# A nanobody against a Pseudonocardiaceae DUF3558 protein

A loop phenylalanine, close to an aspartate and a glycine, was the most distinctive residue of this site. The target was a DUF3558 domain-containing protein from Pseudonocardiaceae, possibly a single domain of it. All structures and outcomes here were computed, and none was tested experimentally.

Target sequence: MDGRLRRTAPLAALVAGVFLLSACGGGDAASEETSKRLPEGNDACELLEQGAAATALGVSDVEVTPSGFQCDFRAVDGFAGANVIRGQAMDAMATGEEVDLEGTPGTRLEGAGESSCGVGVTLDPDDEAQQFAVIANSDTSDDAKDPCTLSDDVAQAVLNGLPE

Starting nanobody: QVQLVESGGGSVQAGGSLRLSCAASGVLFGINTVGWFRQAPGKQREFVAAIKASTGKTYYADSVKGRFTITRDNAKNTMYLQMDSLKPEDTAVYYCNANVEGSYGFFYDYWGQGTQVTVSS

Predicted complex (target, then binder):
Amino acid sequence: MDGRLRRTAPLAALVAGVFLLSACGGGDAASEETSKRLPEGNDACELLEQGAAATALGVSDVEVTPSGFQCDFRAVDGFAGANVIRGQAMDAMATGEEVDLEGTPGTRLEGAGESSCGVGVTLDPDDEAQQFAVIANSDTSDDAKDPCTLSDDVAQAVLNGLPE
Amino acid sequence: QVQLVESGGGSVQAGGSLRLSCAASGVLFGINTVGWFRQAPGKQREFVAAIKASTGKTYYADSVKGRFTITRDNAKNTMYLQMDSLKPEDTAVYYCNANVEGSYGFFYDYWGQGTQVTVSS
Repeated sequence: MDGRLRRTAPLAALVAGVFLLSACGGGDAASEETSKRLPEGNDACELLEQGAAATALGVSDVEVTPSGFQCDFRAVDGFAGANVIRGQAMDAMATGEEVDLEGTPGTRLEGAGESSCGVGVTLDPDDEAQQFAVIANSDTSDDAKDPCTLSDDVAQAVLNGLPE
Repeated sequence: QVQLVESGGGSVQAGGSLRLSCAASGVLFGINTVGWFRQAPGKQREFVAAIKASTGKTYYADSVKGRFTITRDNAKNTMYLQMDSLKPEDTAVYYCNANVEGSYGFFYDYWGQGTQVTVSS
């Protein structure tokens, strides 16, 4: 009995290492893709093409409304949409929940609304300009996609369009 | 502060009609949709009908299509739900809703207090 407990004590350090690896998004592929960067400038509409936004939202077409560091992609038919935000710290809305974007770590964002959800992505913690967020809302029907799924899909579309 | 006030609820026999009204007081900016939801006892609130502010287009839950009609009177700042061919399954508290864009594209809901609709067999 006692020798089994002592043999498990060295594994506690390995478990701590496993926790750190799991906290990093649970995939080695994420560390291989962490060199992605946003293009220079402050225009959020440069981060996502209209067609990619429509695909990520699961809608046939979107209207794109530029507003500097924000860019709104809104379904032409229906209520769903997403706002892409660049270069802004979103800590006040962060829940502490981690999101896995195919190996890129993100942070869950929540506001006061029930039909909205978001994700924040930090590409370089030492450069405030190297971060973006997506805030999405769903349609209100019973068959509507979950707004957190929408925000994560749009964030993934942004990541997929970035050069390494 | 904005207040949404419903009226026109009541009791009706199956096959009957009711018209709900929603009057808004105050000013809302950034309106995405205005519409109606309902909640039956022990169930989650469910979508009924809405008007998209940007296009004026109307949307309906499948369970009410062809029976319910949503309209808006801009001059009176009032929205209506005409409910025809009512069924016992339509029995619920009906809520007026405005969905409004806030900072960073988070959307917020304003709710009325609700009006009871009861449809008897």

Residues are numbered sequentially along each chain, without an antibody numbering scheme. The nanobody's CDR2 initially lay against target Phe79 and the loop around it. CDR3 reached across target Ile85, Met90, Met93 and Ile135 to the loop running from Glu110 to Ser115. Each candidate was compared with the parent sequence, the best design up to that point.

## 1. Tyrosine 59 to glutamate

In CDR2, Tyr59 rested on target Gly78 and Phe79 and hydrogen-bonded to Asp77 and the Gly78 backbone. Glutamate was disfavored by the calculation and was dropped. No reliable binding mode emerged, probably because the mutation removed a packing ring and put negative charge near Asp77.

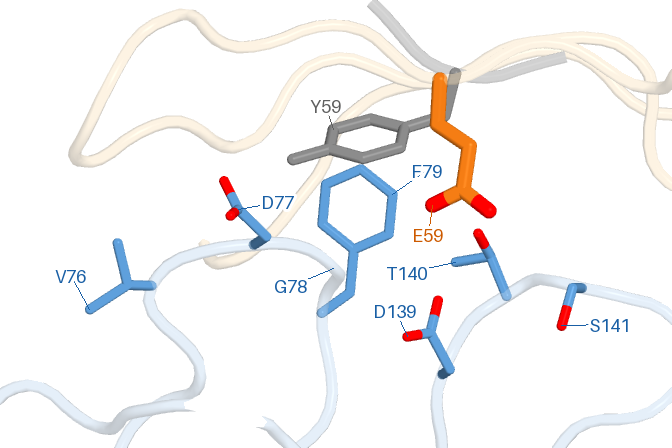
Tyrosine 59 to glutamate beside target Asp77, Gly78 and Phe79, with the old side chain gray, the new one orange and target residues blue. Here and below, any dashes link polar atoms that lie close in one sampled model; the text follows the consensus of the predictions, so the two can differ.

## 2. Phenylalanine 106 to tryptophan and phenylalanine 107 to methionine

In CDR3, Phe106 touched target Met93, Glu110, Gly111, Ser116 and Ile135. Phe107 lay against target Arg74 and Asn137 and made a backbone hydrogen bond to Ser116. The pair of mutations brought a large predicted gain and entered the parent sequence.

Trp106 extended the packing to target Leu109 and Cys117. Met107 kept the backbone bond and the Asn137 contact but left Arg74, while binder Lys52 stopped packing against target Gly78. Either the broader ring or the flexible methionine might have fitted better; this candidate could not separate them.

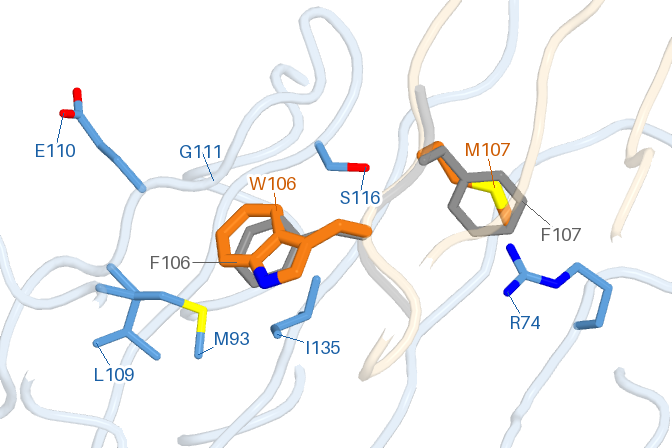
Phenylalanine 106 to tryptophan and phenylalanine 107 to methionine, with target Arg74, Met93, Leu109, Ser116 and Ile135.

## 3. Asparagine 32 to phenylalanine

Asn32, in CDR1, only grazed target Phe79 and Asn137. Phenylalanine scored far below the parent sequence and was discarded. The complex could not be placed with confidence, perhaps because the ring crowded the interface or disturbed CDR1.

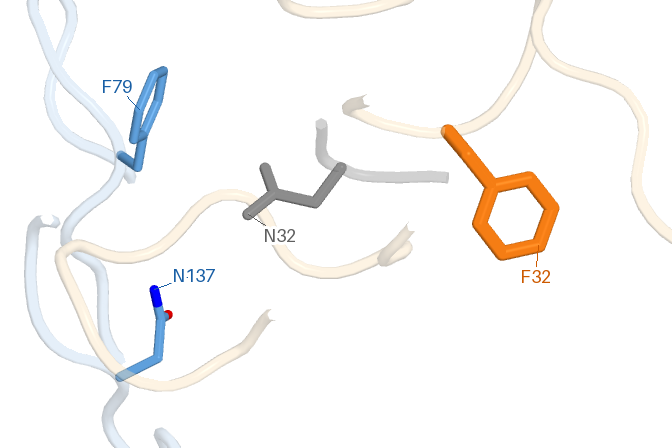
Asparagine 32 to phenylalanine, overlaid on the parent pose near target Phe79 and Asn137.

## 4. Asparagine 99 to arginine

Near the start of CDR3, Asn99 made only slight contact with target Ser115. Arginine was predicted to boost binding and was carried forward. It hydrogen-bonded to target Ser115 and the Ser138 backbone, and binder Gly105 gained a backbone bond to target Asn137. The longer side chain apparently delivered donors to partners that asparagine could not reach.

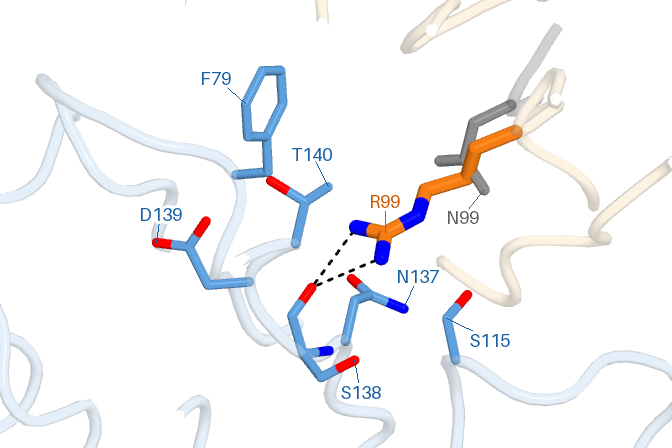
Asparagine 99 to arginine among target Ser115, Asn137, Ser138 and Asp139.

## 5. Asparagine 32 to phenylalanine

With Arg99 in place, binder Asn32 had no consistent target contact. Phenylalanine again caused a large predicted loss, and asparagine stayed. No dependable pose was found, which suggested that a position can be constrained even without a contact to lose.

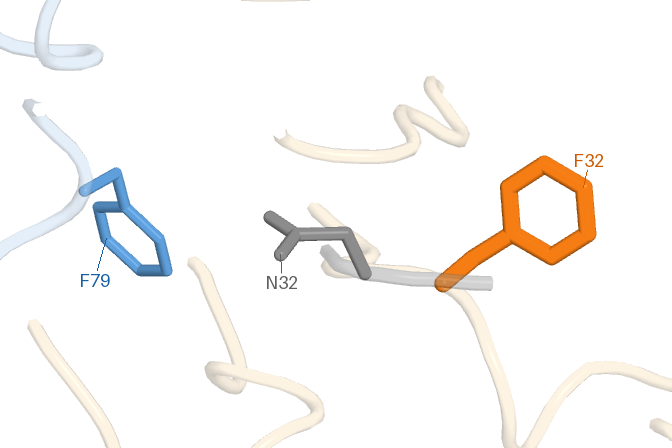
Asparagine 32 to phenylalanine, superimposed on the parent pose beside target Phe79.

## 6. Tyrosine 108 to lysine

Tyr108, in CDR3, leaned on target Ala112. The lysine candidate scored about level with the parent sequence and was not adopted. Lys108 just brushed target Ala112 and Gly113, while binder Asp109 gained contact with target Glu114. Either the ring contributed little or the neighboring contact compensated.

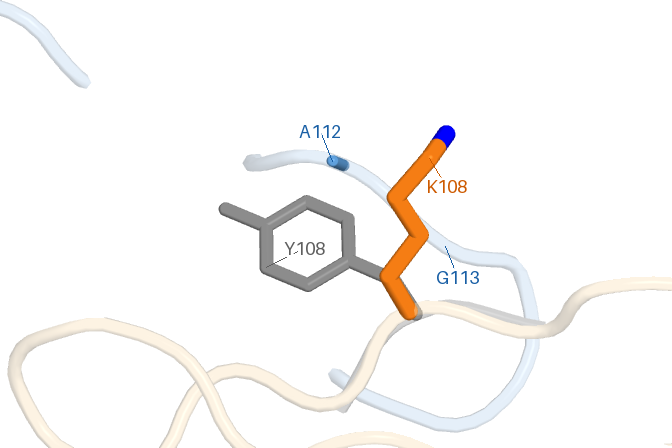
Tyrosine 108 to lysine next to target Ala112 and Gly113.

## 7. Tryptophan 106 to phenylalanine

Binder Trp106 covered the target patch that included Met93, Leu109 and Ile135. Restoring phenylalanine left predicted binding essentially unchanged, so tryptophan remained. The smaller ring kept all those contacts except the one with target Ser116, and binder Lys52 lost its bond to the target's Val76 backbone. Either ring seemed sufficient. This pointed to Met107 as the likelier source of the gain in candidate 2, although Arg99 had been added since.

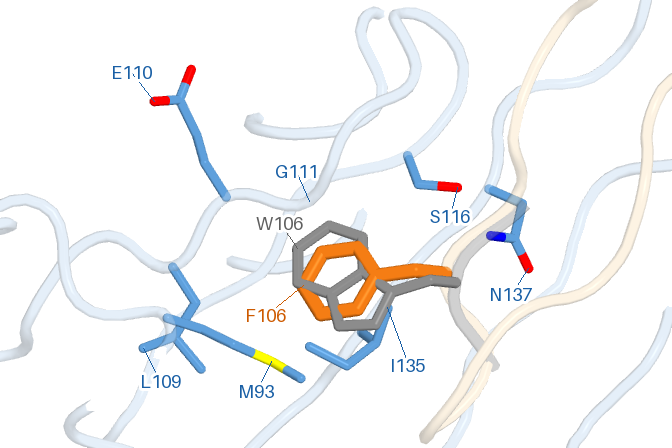
Tryptophan 106 to phenylalanine against target Met93, Leu109, Ser116 and Ile135.

## 8. Arginine 99 to tyrosine

Binder Arg99 hydrogen-bonded to target Ser115 and the Ser138 backbone. The calculation strongly disfavored tyrosine, and arginine was retained. Tyr99 lay against target Ser115 and Thr140 without making either bond. The bonds from binder Gly105 to target Asn137 and from binder Lys52 to target Val76 also disappeared. A rigid ring seemed a poor substitute for a flexible donor in these polar surroundings.

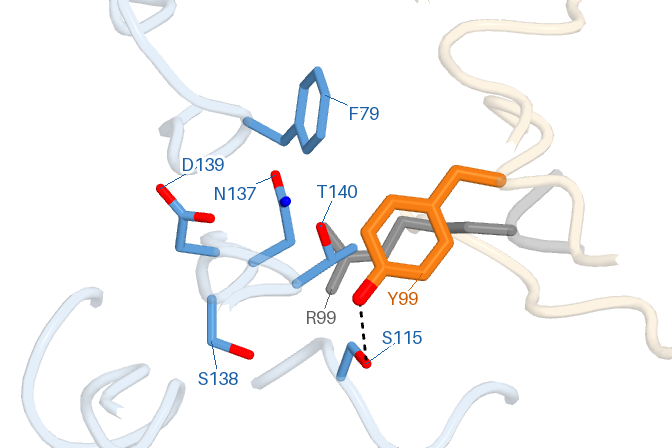
Arginine 99 to tyrosine with target Ser115, Ser138 and Thr140.

## 9. Aspartate 109 to tyrosine

Asp109, late in CDR3, formed a hydrogen bond with target Ser115. Tyrosine was predicted to diminish binding sharply and was rejected. It yielded no trustworthy pose, so the cause was uncertain: the lost carboxylate, the added bulk or both.

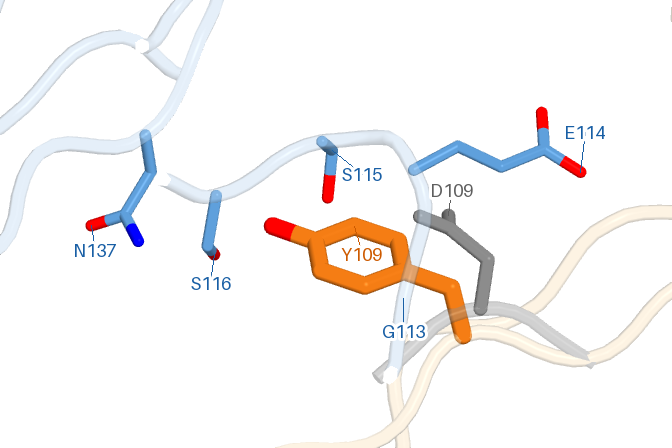
Aspartate 109 to tyrosine, laid over the parent pose near target Glu114, Ser115 and Ser116.

## 10. Tryptophan 106 to glutamine

Binder Trp106 packed against target Met93, Ile135 and nearby residues. With glutamine, the candidate scored far below the parent sequence and was set aside. Gln106 touched only target Ala112, and binder Lys52 lost its bond to target Val76. A new backbone bond from binder Ser103 to target Gln70 did not compensate. Since phenylalanine had been tolerated, the patch probably needed a broad nonpolar surface.

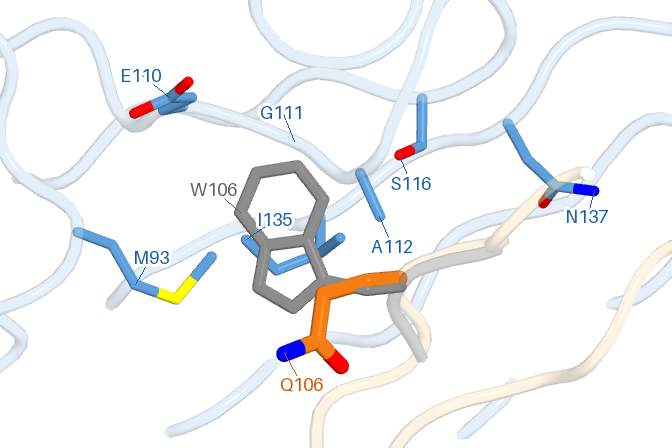
Tryptophan 106 to glutamine with target Met93, Ala112 and Ile135.

## 11. Threonine 33 to glycine

Thr33, in CDR1, sat against target Phe79. Glycine was favored by the calculation and joined the parent sequence. It hardly reached Phe79, binder framework residue Phe47 gained contact with target Ser141, and binder Gly105 lost its bond to target Asn137. These contacts did not clearly explain the gain, though removing the branched side chain may have let the nanobody settle differently.

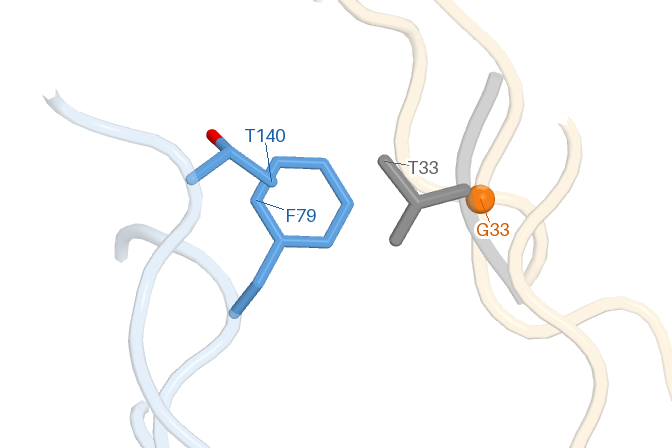
Threonine 33 to glycine beside target Phe79 and Thr140.

## 12. Asparagine 32 to phenylalanine

Now next to Gly33, binder Asn32 lightly touched target Phe79. A large predicted loss followed the change to phenylalanine, which was not kept. The pose was again unresolved, so trimming the neighbor had apparently not made the ring acceptable.

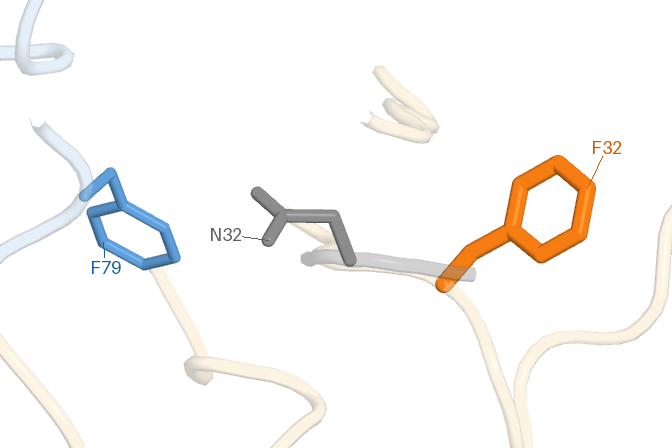
Asparagine 32 to phenylalanine, placed on the parent pose near target Phe79.

## 13. Asparagine 32 to phenylalanine and tyrosine 108 to lysine

Binder Asn32 skimmed target Phe79, and binder Tyr108 rested on target Ala112. Together the mutations were heavily disfavored by the calculation, and neither was retained. There was no reliable pose. Phe32 was the likelier cause, since it had done the same alone, whereas Lys108 had been neutral in an earlier parent sequence.

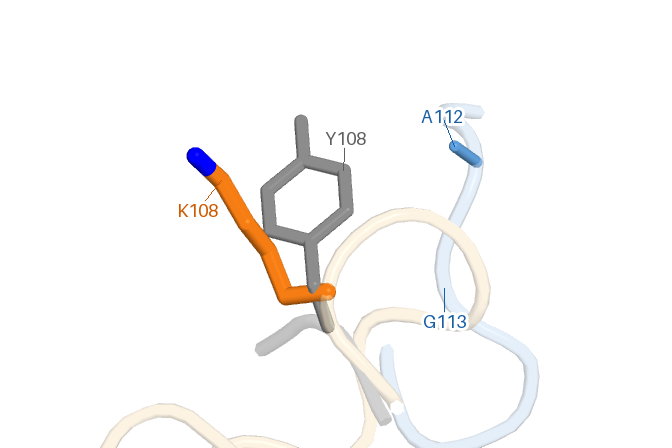
Tyrosine 108 to lysine, overlaid on the parent pose beside target Ala112 and Gly113.

## 14. Asparagine 32 to tyrosine

Binder Asn32 had only its marginal contact with target Phe79. Tyrosine was predicted to diminish binding greatly, leaving the parent sequence unchanged. As with phenylalanine, no convincing arrangement appeared, suggesting that the trouble was aromatic bulk or the loss of asparagine, which a hydroxyl could not remedy.

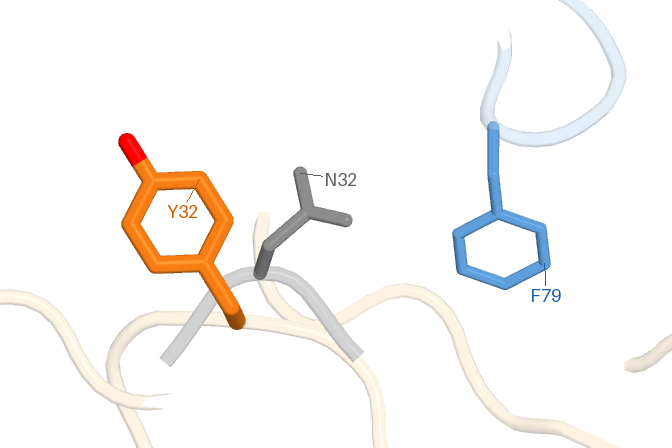
Asparagine 32 to tyrosine, superimposed on the parent pose near target Phe79.

## 15. Tyrosine 108 to phenylalanine

Binder Tyr108 contacted target Ala112. Phenylalanine produced no clear predicted gain or loss, and tyrosine stayed. The Ala112 contact persisted, so the hydroxyl appeared dispensable.

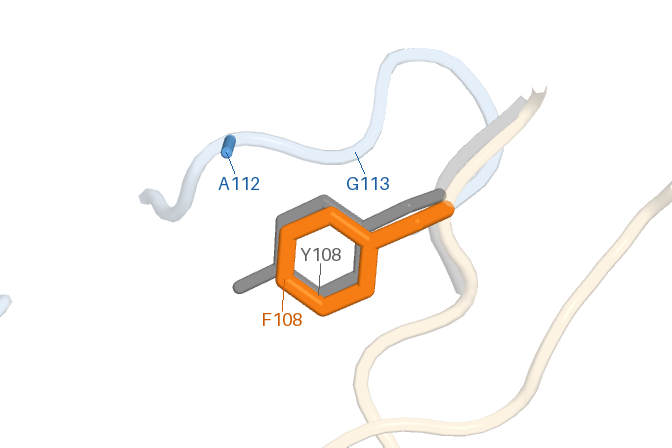
Tyrosine 108 to phenylalanine beside target Ala112 and Gly113.

## 16. Asparagine 32 to phenylalanine and glycine 102 to leucine

Binder Asn32 grazed target Phe79, while Gly102 in CDR3 had no lasting target contact. This candidate scored far below the parent sequence and was dropped. It had no well-defined pose, but Phe32 alone could account for that, leaving the effect of Leu102 unknown.

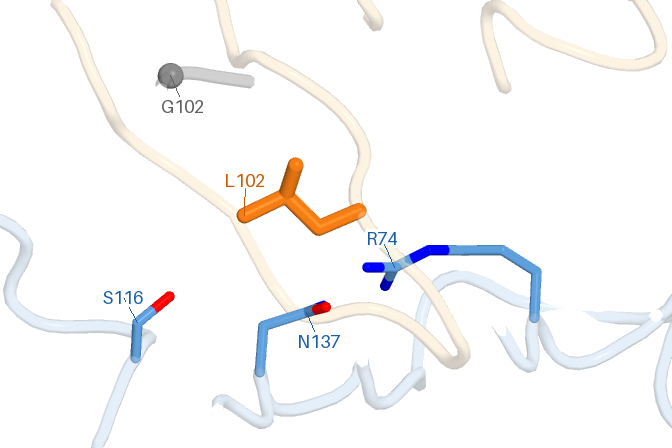
Glycine 102 to leucine, laid over the parent pose near target Arg74, Ser116 and Asn137.

## The resulting design

Candidate 11 was the best overall. It carried Gly33, Arg99, Trp106 and Met107, scored far above the starting nanobody and had a confidently predicted interface.

Final nanobody: QVQLVESGGGSVQAGGSLRLSCAASGVLFGINGVGWFRQAPGKQREFVAAIKASTGKTYYADSVKGRFTITRDNAKNTMYLQMDSLKPEDTAVYYCNARVEGSYGWMYDYWGQGTQVTVSS

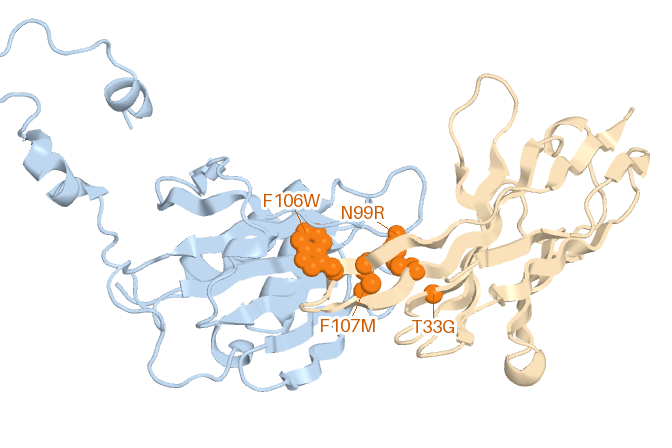
The final complex, with the target pale blue, the binder pale orange and side chains that differ from the start as orange spheres.

## What the predictions favored

At the target's Phe79 loop, the predictions favored Tyr59 over an acidic residue and glycine over threonine at binder position 33. Binder Lys52 bonded to that loop's backbone and Lys57 formed a salt bridge with target Asp77, though neither lysine was varied.

In CDR3, they favored an aromatic ring at 106 to cover target Met93, Leu109 and Ile135, probably helped by methionine at 107. Polar partners suited target Ser115 and Ser138: a long donor, arginine, at binder position 99 and aspartate at 109. Binder Tyr104 packed against target Ile85 and Met90 but went untested, while position 108 tolerated both lysine and phenylalanine.

The mutations to avoid, by these calculations, were phenylalanine or tyrosine at binder position 32, glutamate at 59, tyrosine at 99 or 109, and glutamine at 106. Two like-charge pairs remained unexplored: binder Glu101 near target Asp72, and binder Glu46 near target Asp142.